Designing an antibody Fv against an IS110 family transposase

The target is an IS110 family transposase from Lentzea sp. BCCO 10_0798, or possibly one domain of it. The site spans a helix, the neighbouring strand and nearby loops, with a contribution from a second helix.

Target sequence: MPDPHPPAHIQVYGGVDTHTDTHHAAALDHLGQILGDAEFPATPDGCAQLLGWLTGFGPVTAVGVEGTGSYGKQLATLLRHNNLTVR

Starting heavy-chain and light-chain variable domains: VH: QVQLVQSGAEVKKPGSSVKVSCKASGGIFRNPAISWVRQAPGQGLEWMGGIYVVPGTANYAQKFQGRVTITADESTSTAYMELSSLRSEDTAVYYCAREVPVARAKAKVPRFYMDIWGQGTTVTVSS VL: QSALTQPASVSASPGQSITISCTGTSSNIGGGYSVSWYQQHPGKAPKLLIFDFSKRPSGVSHRFSGSKSGNTASLTISGLQAEDEADYYCASLDNSMRTVFGTGTKVTVL

The predicted pose of the binder on its target:
């Protein structure tokens, strides 16, 4: 049964795998079910789109950012600036 | 339960600006993407732009770049669209719509749809 | 970006089925960006009928169905009824995260 809205009162968890050119993001609910996944350019606009996409599912409890070096630092900074917990 | 309630009709002169509001009532402003779509008399729907309330980033249709400003105030659950340098061609009904992501989409591109629409705001530009 | 292409009008008698096409490009429909369909009666705001090509929200009749092939999405209305007389629009995101609406189709029930 398709629902045009995410369920009310869910908690959203994000996972991001960072790369040179793209970031792959997954959104999960509090039961561990996948809400979605999408790729975004590794640019300031792409990171803003990623954050808007993720928060569109509902309130975000935490975001795990994978990858080393500067690729993940820019994203983590944006997430923290918007008061999201980064793990 | 969530409704989008827009500000009332406006009559404007050419060269002026209009600012239309769109308030989410009956709930939390929890799906923070709001789009603005206009429809001139007898014409189709035309997307003007939208905003992700978090992080406050707006995206505009190229046609309106430089004339439209879209903002949101999370504390009042209200989005705004301001169109400047009005012309008679800007006479239209202006709609806001909430955009939500598709859950469990089967593609690696983001997918959205407009699930809730405001009632529309008529803006008439005449001398 | 150019609007998605729809037929200007489609008509049929009550009880018949109609199909409305919505053709885009590789930068929107063909790139996997979803298509949604909206119904608009005169003087009313648009209403969501179909999202993600074929998914139907709660409260929308099973007479409405959607599909996709390549750059073209389709809306089918089966068992046409008088209240289906309205304008119909498709929409998709494109690769710049902008929404593109279709040109619109007027459905007339004969």
């Amino acid at each position: 049964m398709p629902d045009p809205h995410p369920p009310a009162h869910i908690q959203v968890y994000g996972g991001v795998d960072t790369h040179t050119d793209t970031h792959h993001a997954a959104a999960l609910d509090h039961l561990g079910q996948i809400l979605g996944d999408a790729e975004f350019p590794a640019t300031p606009d792409g990171c803003a789109q990623l954050l808007g996409w993720l928060t569109g599912f509902g309130p975000v409890t935490a975001v795990g950012v994978e990858g080393t070096g500067s690729y993940g630092k820019q994203l983590a900074t944006l997430l923290r600036h918007n008061n999201l917990t980064v793990r | 339960q969530v409704q989008l309630v827009q500000s009332g009709a406006e009559v404007k002169k050419p060269g002026s600006s209009v600012k239309v509001s769109c308030k989410a009532s009956g709930g939390i402003f929890r799906n923070p993407a709001i789009s603005w779509v206009r429809q001139a008399p007898g014409q189709g729907l035309e997307w003007m732009g939208g905003i992700y309330v978090v992080p406050g980033t707006a995206n505009y249709a190229q046609k309106f770049q430089g004339r439209v400003t879209i903002t949101a105030d999370e504390s009042t659950s209200t989005a705004y669209m301001e169109l400047s340098s009005l012309r008679s061609e800007d006479t239209a009904v202006y709609y806001c719509a909430r955009e939500v992501p598709v859950a469990r989409a089967k593609a690696k591109v983001p997918r959205f749809y407009m699930d809730i629409w405001g009632q529309g705001t008529t803006v008439t530009v005449s001398s | 970006q150019s609007a998605l292409t729809q037929p200007a009008s489609v008509s049929a008698s009550p009880g018949q089925s109609i199909t409305i096409s919505c053709t885009g490009t590789s930068s929107n429909i063909g790139g996997g960006y979803s298509v949604s369909w909206y119904q608009q009666h005169p003087g009313k705001a648009p209403k969501l009928l179909i999202f993600d090509f074929s998914k139907r929200p709660s409260g929308v009749s099973h007479r409405f169905s959607g599909s996709k092939s390549g750059n073209t999405a389709s809306l089918t209305i089966s068992g046409l009824q008088a209240e289906d007389e309205a304008d119909y629009y498709c929409a998709s995101l494109d690769n710049s995260m902008r929404t593109v609406f279709g040109t619109g189709t007027k459905v007339t029930v004969l």

Residues are numbered sequentially along each chain, not by an antibody convention. All structures and effects on binding are computed estimates, presumably reasonable but never measured. Each trial modifies the running best, initially the starting design, and is compared with it.

1. How does predicted affinity change with heavy-chain P110G and Y113V? Prediction: It falls. In the running best, heavy-chain Pro110 rests against target Ala38, Phe40 and Trp53, and heavy-chain Tyr113 against target Pro4. The variant cannot be placed reliably. Smaller side chains probably give up nonpolar contact, and glycine may loosen CDR-H3.

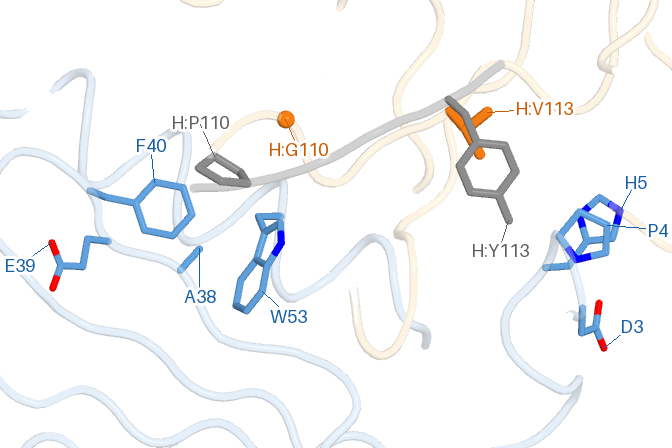
Heavy-chain P110G and Y113V, with old side chains in gray, new ones in orange, and target residues including Pro4, Phe40 and Trp53 in blue. Each close-up shows one of several predicted models, with close polar atoms joined by dashes; the text follows the consensus of the predictions, so the two can differ.

2. Should I worry that heavy-chain R104P and P110D with light-chain P57G might wreck binding? Prediction: Yes, binding is expected to worsen greatly. No dependable pose emerges. Heavy-chain Arg104 hydrogen-bonds to target Gln33 and pairs backbones with target Leu35, a pairing that proline could disrupt. Heavy-chain Asp110 would bring charge to a nonpolar patch, while light-chain Pro57 has no steady contact to lose.

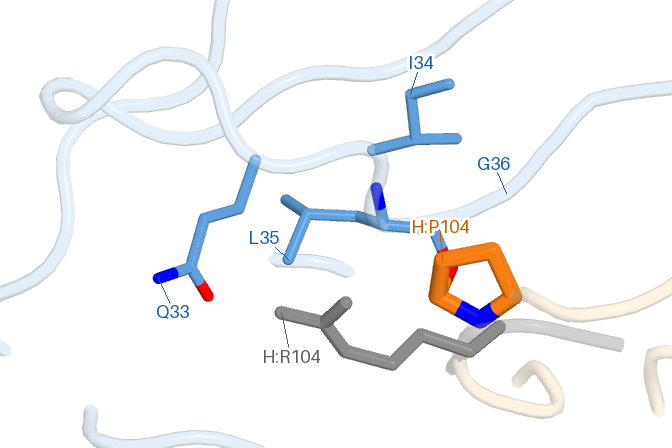
Heavy-chain R104P beside target Gln33, Ile34 and Leu35.

3. Is heavy-chain Y52H with light-chain F51I and S58D deleterious to binding? Prediction: Yes, severely. Heavy-chain Tyr52 lies against target Gln49 and Gly52, a helix surface that histidine may cover less well. Light-chain Phe51 and Ser58 only graze the target's N-terminus. The variant's placement is uncertain, and the substitutions' effects cannot be separated.

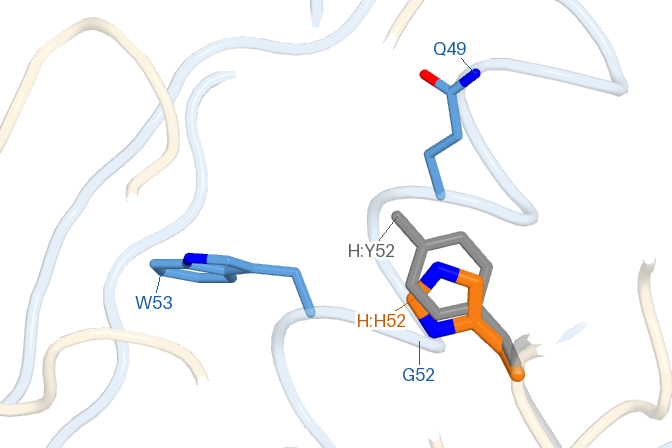
Heavy-chain Y52H with target Gln49, Gly52 and Trp53.

4. Up, down or flat: how do heavy-chain R98E, K108Y and Y113A affect binding? Prediction: Far down. Beforehand, heavy-chain Arg98 hydrogen-bonds to target His5, heavy-chain Lys108 pairs backbones with target Glu39, and heavy-chain Tyr113 meets target Pro4. Afterwards there is no trustworthy pose, perhaps because altering charge and bulk together unsettles CDR-H3.

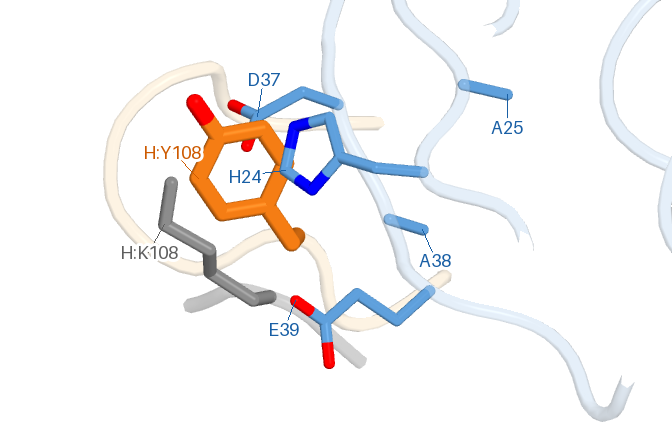
Heavy-chain K108Y near target Asp37, Ala38 and Glu39.

5. After heavy-chain A103R, does the antibody bind more or less avidly? Prediction: More avidly, it seems. The alanine only brushes target Leu35 and Phe57, whereas arginine lies against Phe57 and hydrogen-bonds to its backbone. Its length and polar tip plausibly explain the gain. This variant becomes the running best.

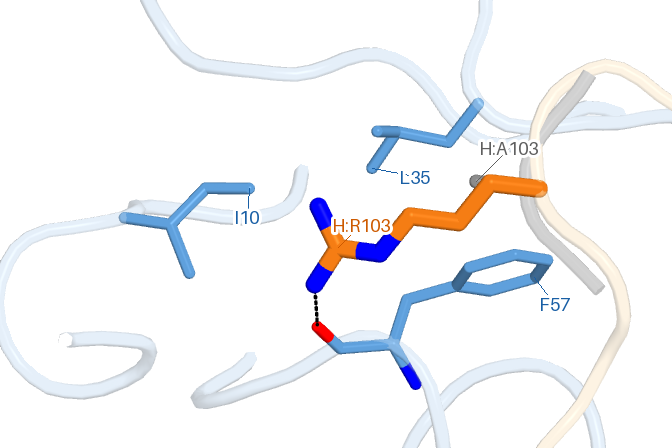
Heavy-chain A103R with target Ile10, Leu35 and Phe57.

6. What do heavy-chain P32G and R98H do to binding? Prediction: They strengthen it. Heavy-chain Pro32 has no steady contact, but glycine lightly touches target Gly52, Thr55 and Gly56, and heavy-chain Asn31 gains a hydrogen bond to the target Thr55 backbone. Heavy-chain Arg98 by now has no lasting contact, nor does its replacement. Glycine may let CDR-H1 settle closer, though neither substitution is tested alone. Both are carried forward.

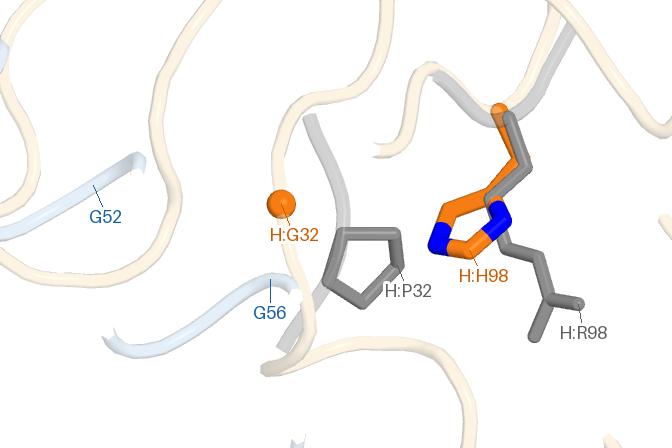
Heavy-chain P32G and R98H with target Gly52 and Gly56.

7. What change in predicted affinity results from heavy-chain N31L and G32I? Prediction: It falls sharply. Leucine lacks the asparagine's amide and loses the hydrogen bond to target Thr55. Isoleucine reaches target Gly56, but heavy-chain Val54 parts from target Thr55. The added bulk may keep the loops from seating against the helix.

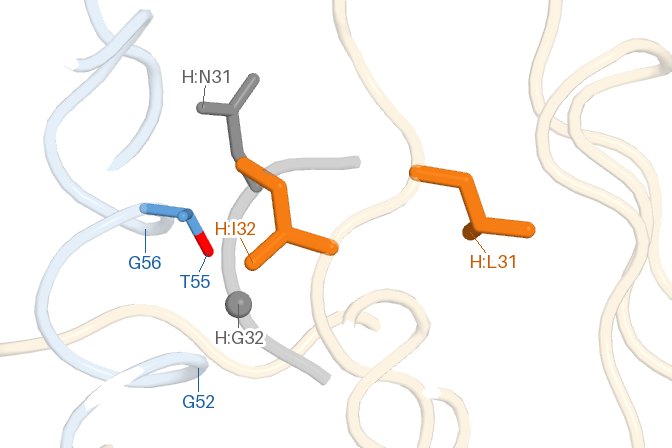
Heavy-chain N31L and G32I beside target Gly52, Thr55 and Gly56.

8. Is there reason to fear that heavy-chain P55Y, V100L and P110G spoil binding? Prediction: Yes, it should be much weaker. Heavy-chain Pro55 sits on target Ala48 and Leu51, and heavy-chain Pro110 on target Ala38 and Phe40; heavy-chain Val100 has no steady partner. The variant finds no reliable pose, possibly because both prolines supply stiffness as well as compact nonpolar surfaces.

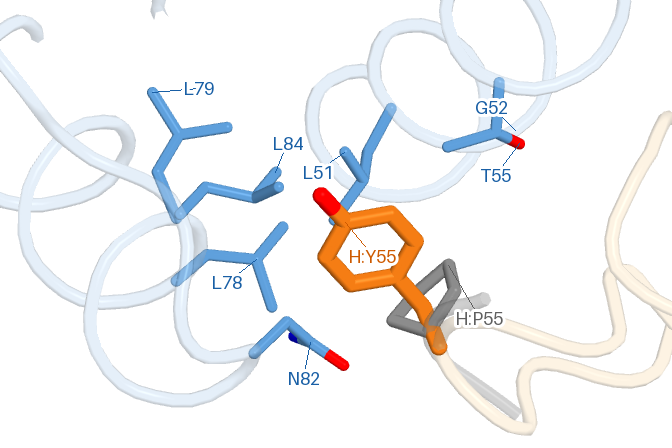
Heavy-chain P55Y near target Leu51, Thr55 and Asn82.

9. Is heavy-chain K108N deleterious to binding? Prediction: No, it is about neutral. Asparagine keeps the lysine's backbone-to-backbone hydrogen bond with target Glu39, which suggests that the main chain does the work here. The running best retains lysine.

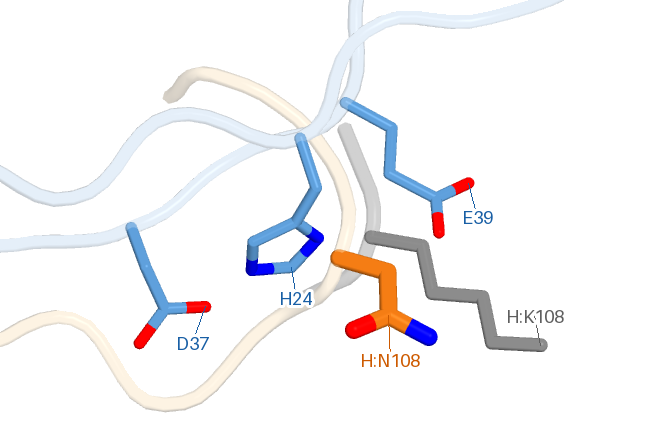
Heavy-chain K108N with target His24, Asp37 and Glu39.

10. Does binding go up, go down or stay flat with heavy-chain P101F, R104Q and F112L? Prediction: Steeply down. Heavy-chain Pro101 fits against target Gly56 and Phe57, heavy-chain Phe112 meets target Trp53, and heavy-chain Arg104 hydrogen-bonds to target Gln33, Ile34 and Leu35. With no credible pose for the variant, crowding by the new phenylalanine and lost aromatic contact are only possible explanations.

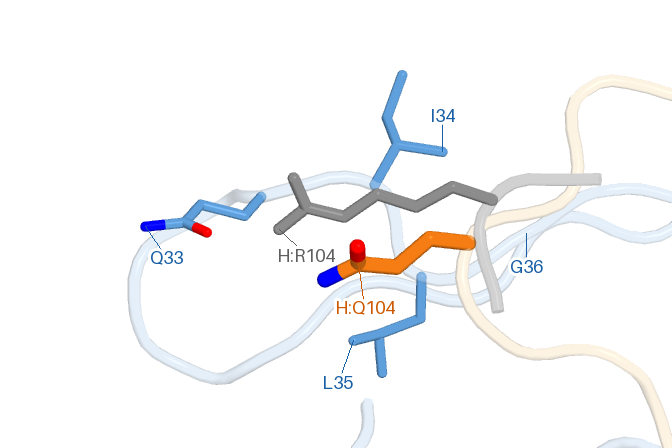
Heavy-chain R104Q beside target Gln33, Ile34 and Leu35.

11. After heavy-chain P101R and F112L, is the target bound more or less avidly? Prediction: Far less avidly, it seems. The pose is again uncertain, even with heavy-chain Arg104 intact. The original proline and phenylalanine cover target Trp53, Gly56 and Phe57, a patch that probably suits their rings better than a long charged side chain and a leucine. Either substitution could be responsible.

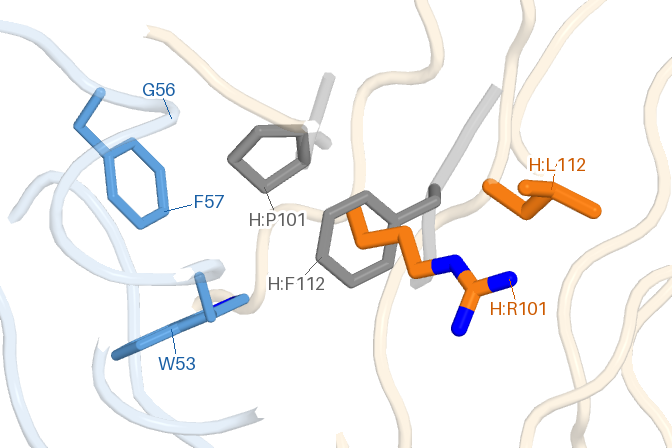
Heavy-chain P101R and F112L with target Trp53, Gly56 and Phe57.

12. What do heavy-chain Y52N, T57S and K108P do to binding? Prediction: They weaken it greatly. Heavy-chain Tyr52 and Thr57 together cover target Ala48, Gln49 and Gly52, and both replacements are smaller. Proline lacks a backbone NH and may disturb the pairing with target Glu39. No reliable pose is available to distinguish these causes.

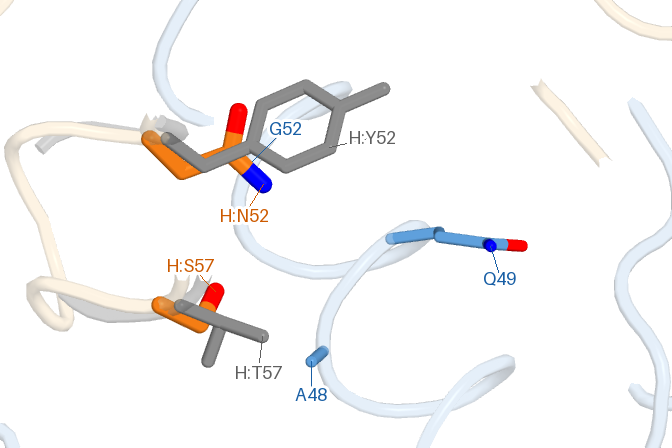
Heavy-chain Y52N and T57S near target Ala48, Gln49 and Gly52.

13. How does predicted affinity respond to heavy-chain G32R? Prediction: It falls. Glycine's light touch on the target helix disappears, and arginine finds no steady partner. Heavy-chain Arg30 gains a hydrogen bond to target Asn82 and heavy-chain Asn31 meets target Gly58, but heavy-chain Arg104 loses its bonds to target Gln33 and Ile34. A large side chain here seems to shift the whole fit.

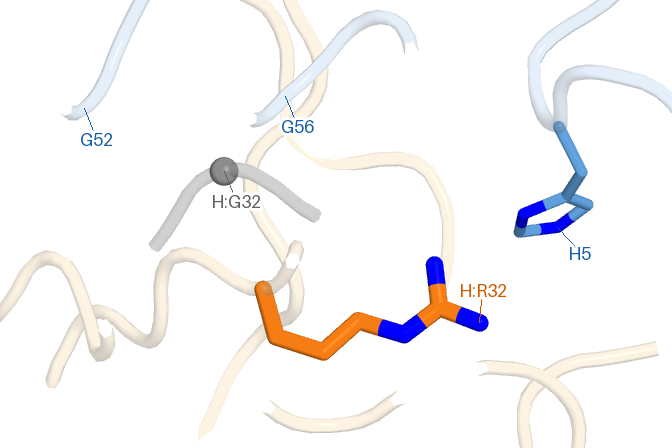
Heavy-chain G32R with target His5, Gly52 and Gly56.

14. Should I worry that heavy-chain N31R with light-chain K55R and P57G might wreck binding? Prediction: No, they should enhance it. Heavy-chain Arg31 trades the asparagine's hydrogen bond to target Thr55 for contact with target Gly58 and Pro59, while the backbones of heavy-chain Arg30 and Gly32 now bond to that threonine. Heavy-chain Lys108 gains a salt bridge with target Asp37, although heavy-chain Arg103 and Arg104 lose their side-chain hydrogen bonds. Neither light-chain position steadily touches the target before or after, so N31R is the likeliest contributor, but it is not isolated. All three substitutions join the running best.

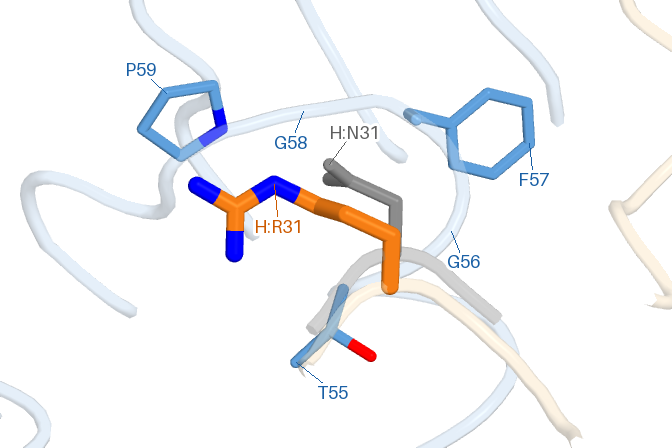
Heavy-chain N31R beside target Thr55, Gly58 and Pro59.

15. Is heavy-chain F112Y deleterious to binding? Prediction: No, it is roughly neutral. Tyrosine keeps the ring against target Trp53 and adds a hydrogen bond to its backbone, while the salt bridge from heavy-chain Lys108 moves from target Asp37 to Glu39. The new bond may only repay the cost of taking a hydroxyl out of water. Phenylalanine stays.

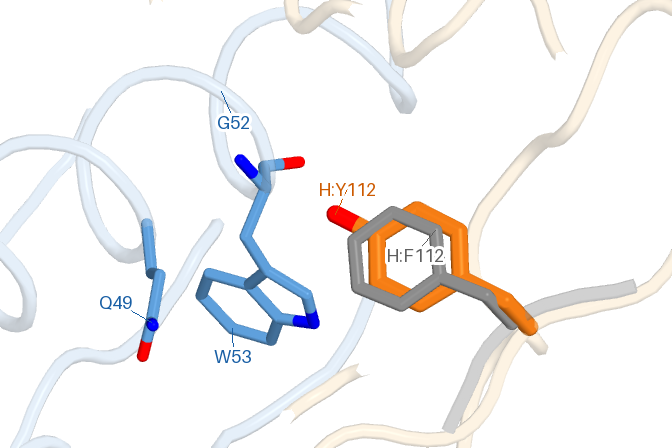
Heavy-chain F112Y with target Gln49, Gly52 and Trp53.

16. Up, down or flat: how do heavy-chain R103P and I116P affect binding? Prediction: Down. Heavy-chain Pro103 only skims target Phe57, where arginine sits firmly, and heavy-chain Pro116 loses the isoleucine's contact with target His5. Light-chain Phe51 gains contact with target Pro4, but CDR-H1 loses its hold on target Thr55 and Pro59. The prolines may reshape CDR-H3 enough to tilt the antibody.

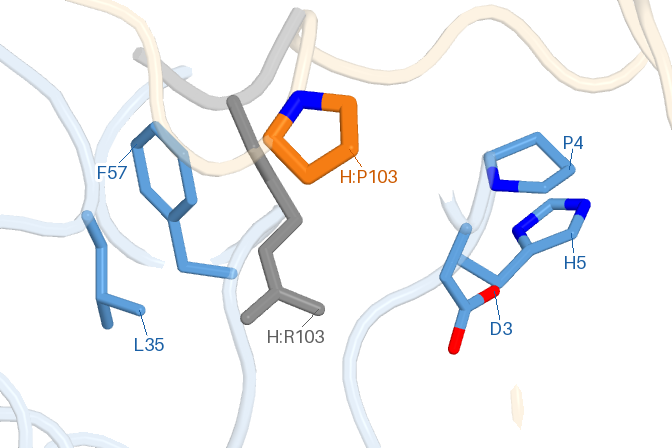
Heavy-chain R103P near target Pro4, Leu35 and Phe57.

17. After heavy-chain R30T, V54S and P101Y, does the antibody bind more or less avidly? Prediction: Much less avidly, it appears. Heavy-chain Arg30 and Val54 bond through their backbones to target Thr55 and Gly52, respectively. The valine also contacts target Thr55 and Asn82, and heavy-chain Pro101 nestles among target Trp53, Gly56 and Phe57. The variant has no dependable pose; serine may offer too little surface, and tyrosine too much bulk.

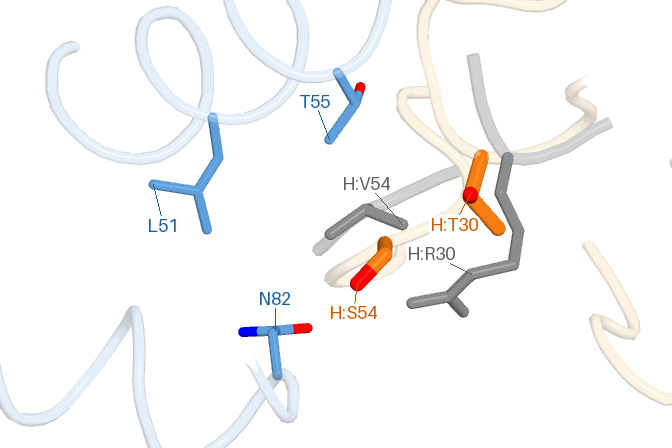
Heavy-chain V54S and R30T with target Leu51, Thr55 and Asn82.

The overall best is the design from trial 14, which is predicted to bind far better than the start. It carries heavy-chain N31R, P32G, R98H and A103R, and light-chain K55R and P57G.

Final sequences: VH: QVQLVQSGAEVKKPGSSVKVSCKASGGIFRRGAISWVRQAPGQGLEWMGGIYVVPGTANYAQKFQGRVTITADESTSTAYMELSSLRSEDTAVYYCAHEVPVRRAKAKVPRFYMDIWGQGTTVTVSS VL: QSALTQPASVSASPGQSITISCTGTSSNIGGGYSVSWYQQHPGKAPKLLIFDFSRRGSGVSHRFSGSKSGNTASLTISGLQAEDEADYYCASLDNSMRTVFGTGTKVTVL

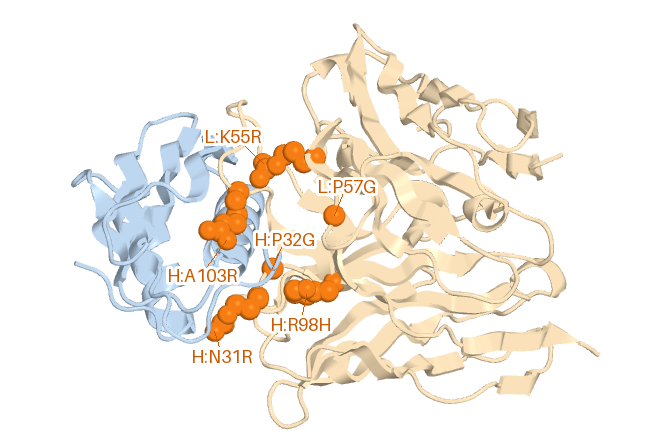
The final complex, with the target in pale blue, the binder in pale orange and side chains that differ from the start as orange spheres.

The predictions favor an interface carried mainly by the heavy chain. Its Pro101, Pro110 and an aromatic residue at 112 cover the target's nonpolar Phe40, Trp53 and Phe57, and arginine at heavy-chain 103 reaches that patch better than alanine. Heavy-chain 104 and 108 pair backbones with the target strand, with lysine or asparagine serving at 108 when compared.

Along the target helix, the favored design keeps an aromatic heavy-chain Tyr52 and compact Val54, Pro55 and Thr57. At the helix's end it places a small heavy-chain Gly32, with a long Arg31 extending over the target loop beyond. Heavy-chain Asp115 and Ile116 hold target His5.

The predictions disfavor bulk at heavy-chain 32. They also argue against replacing the interface prolines, shrinking heavy-chain Tyr52 or adding prolines to CDR-H3, although those warnings rest on substitutions made in combination.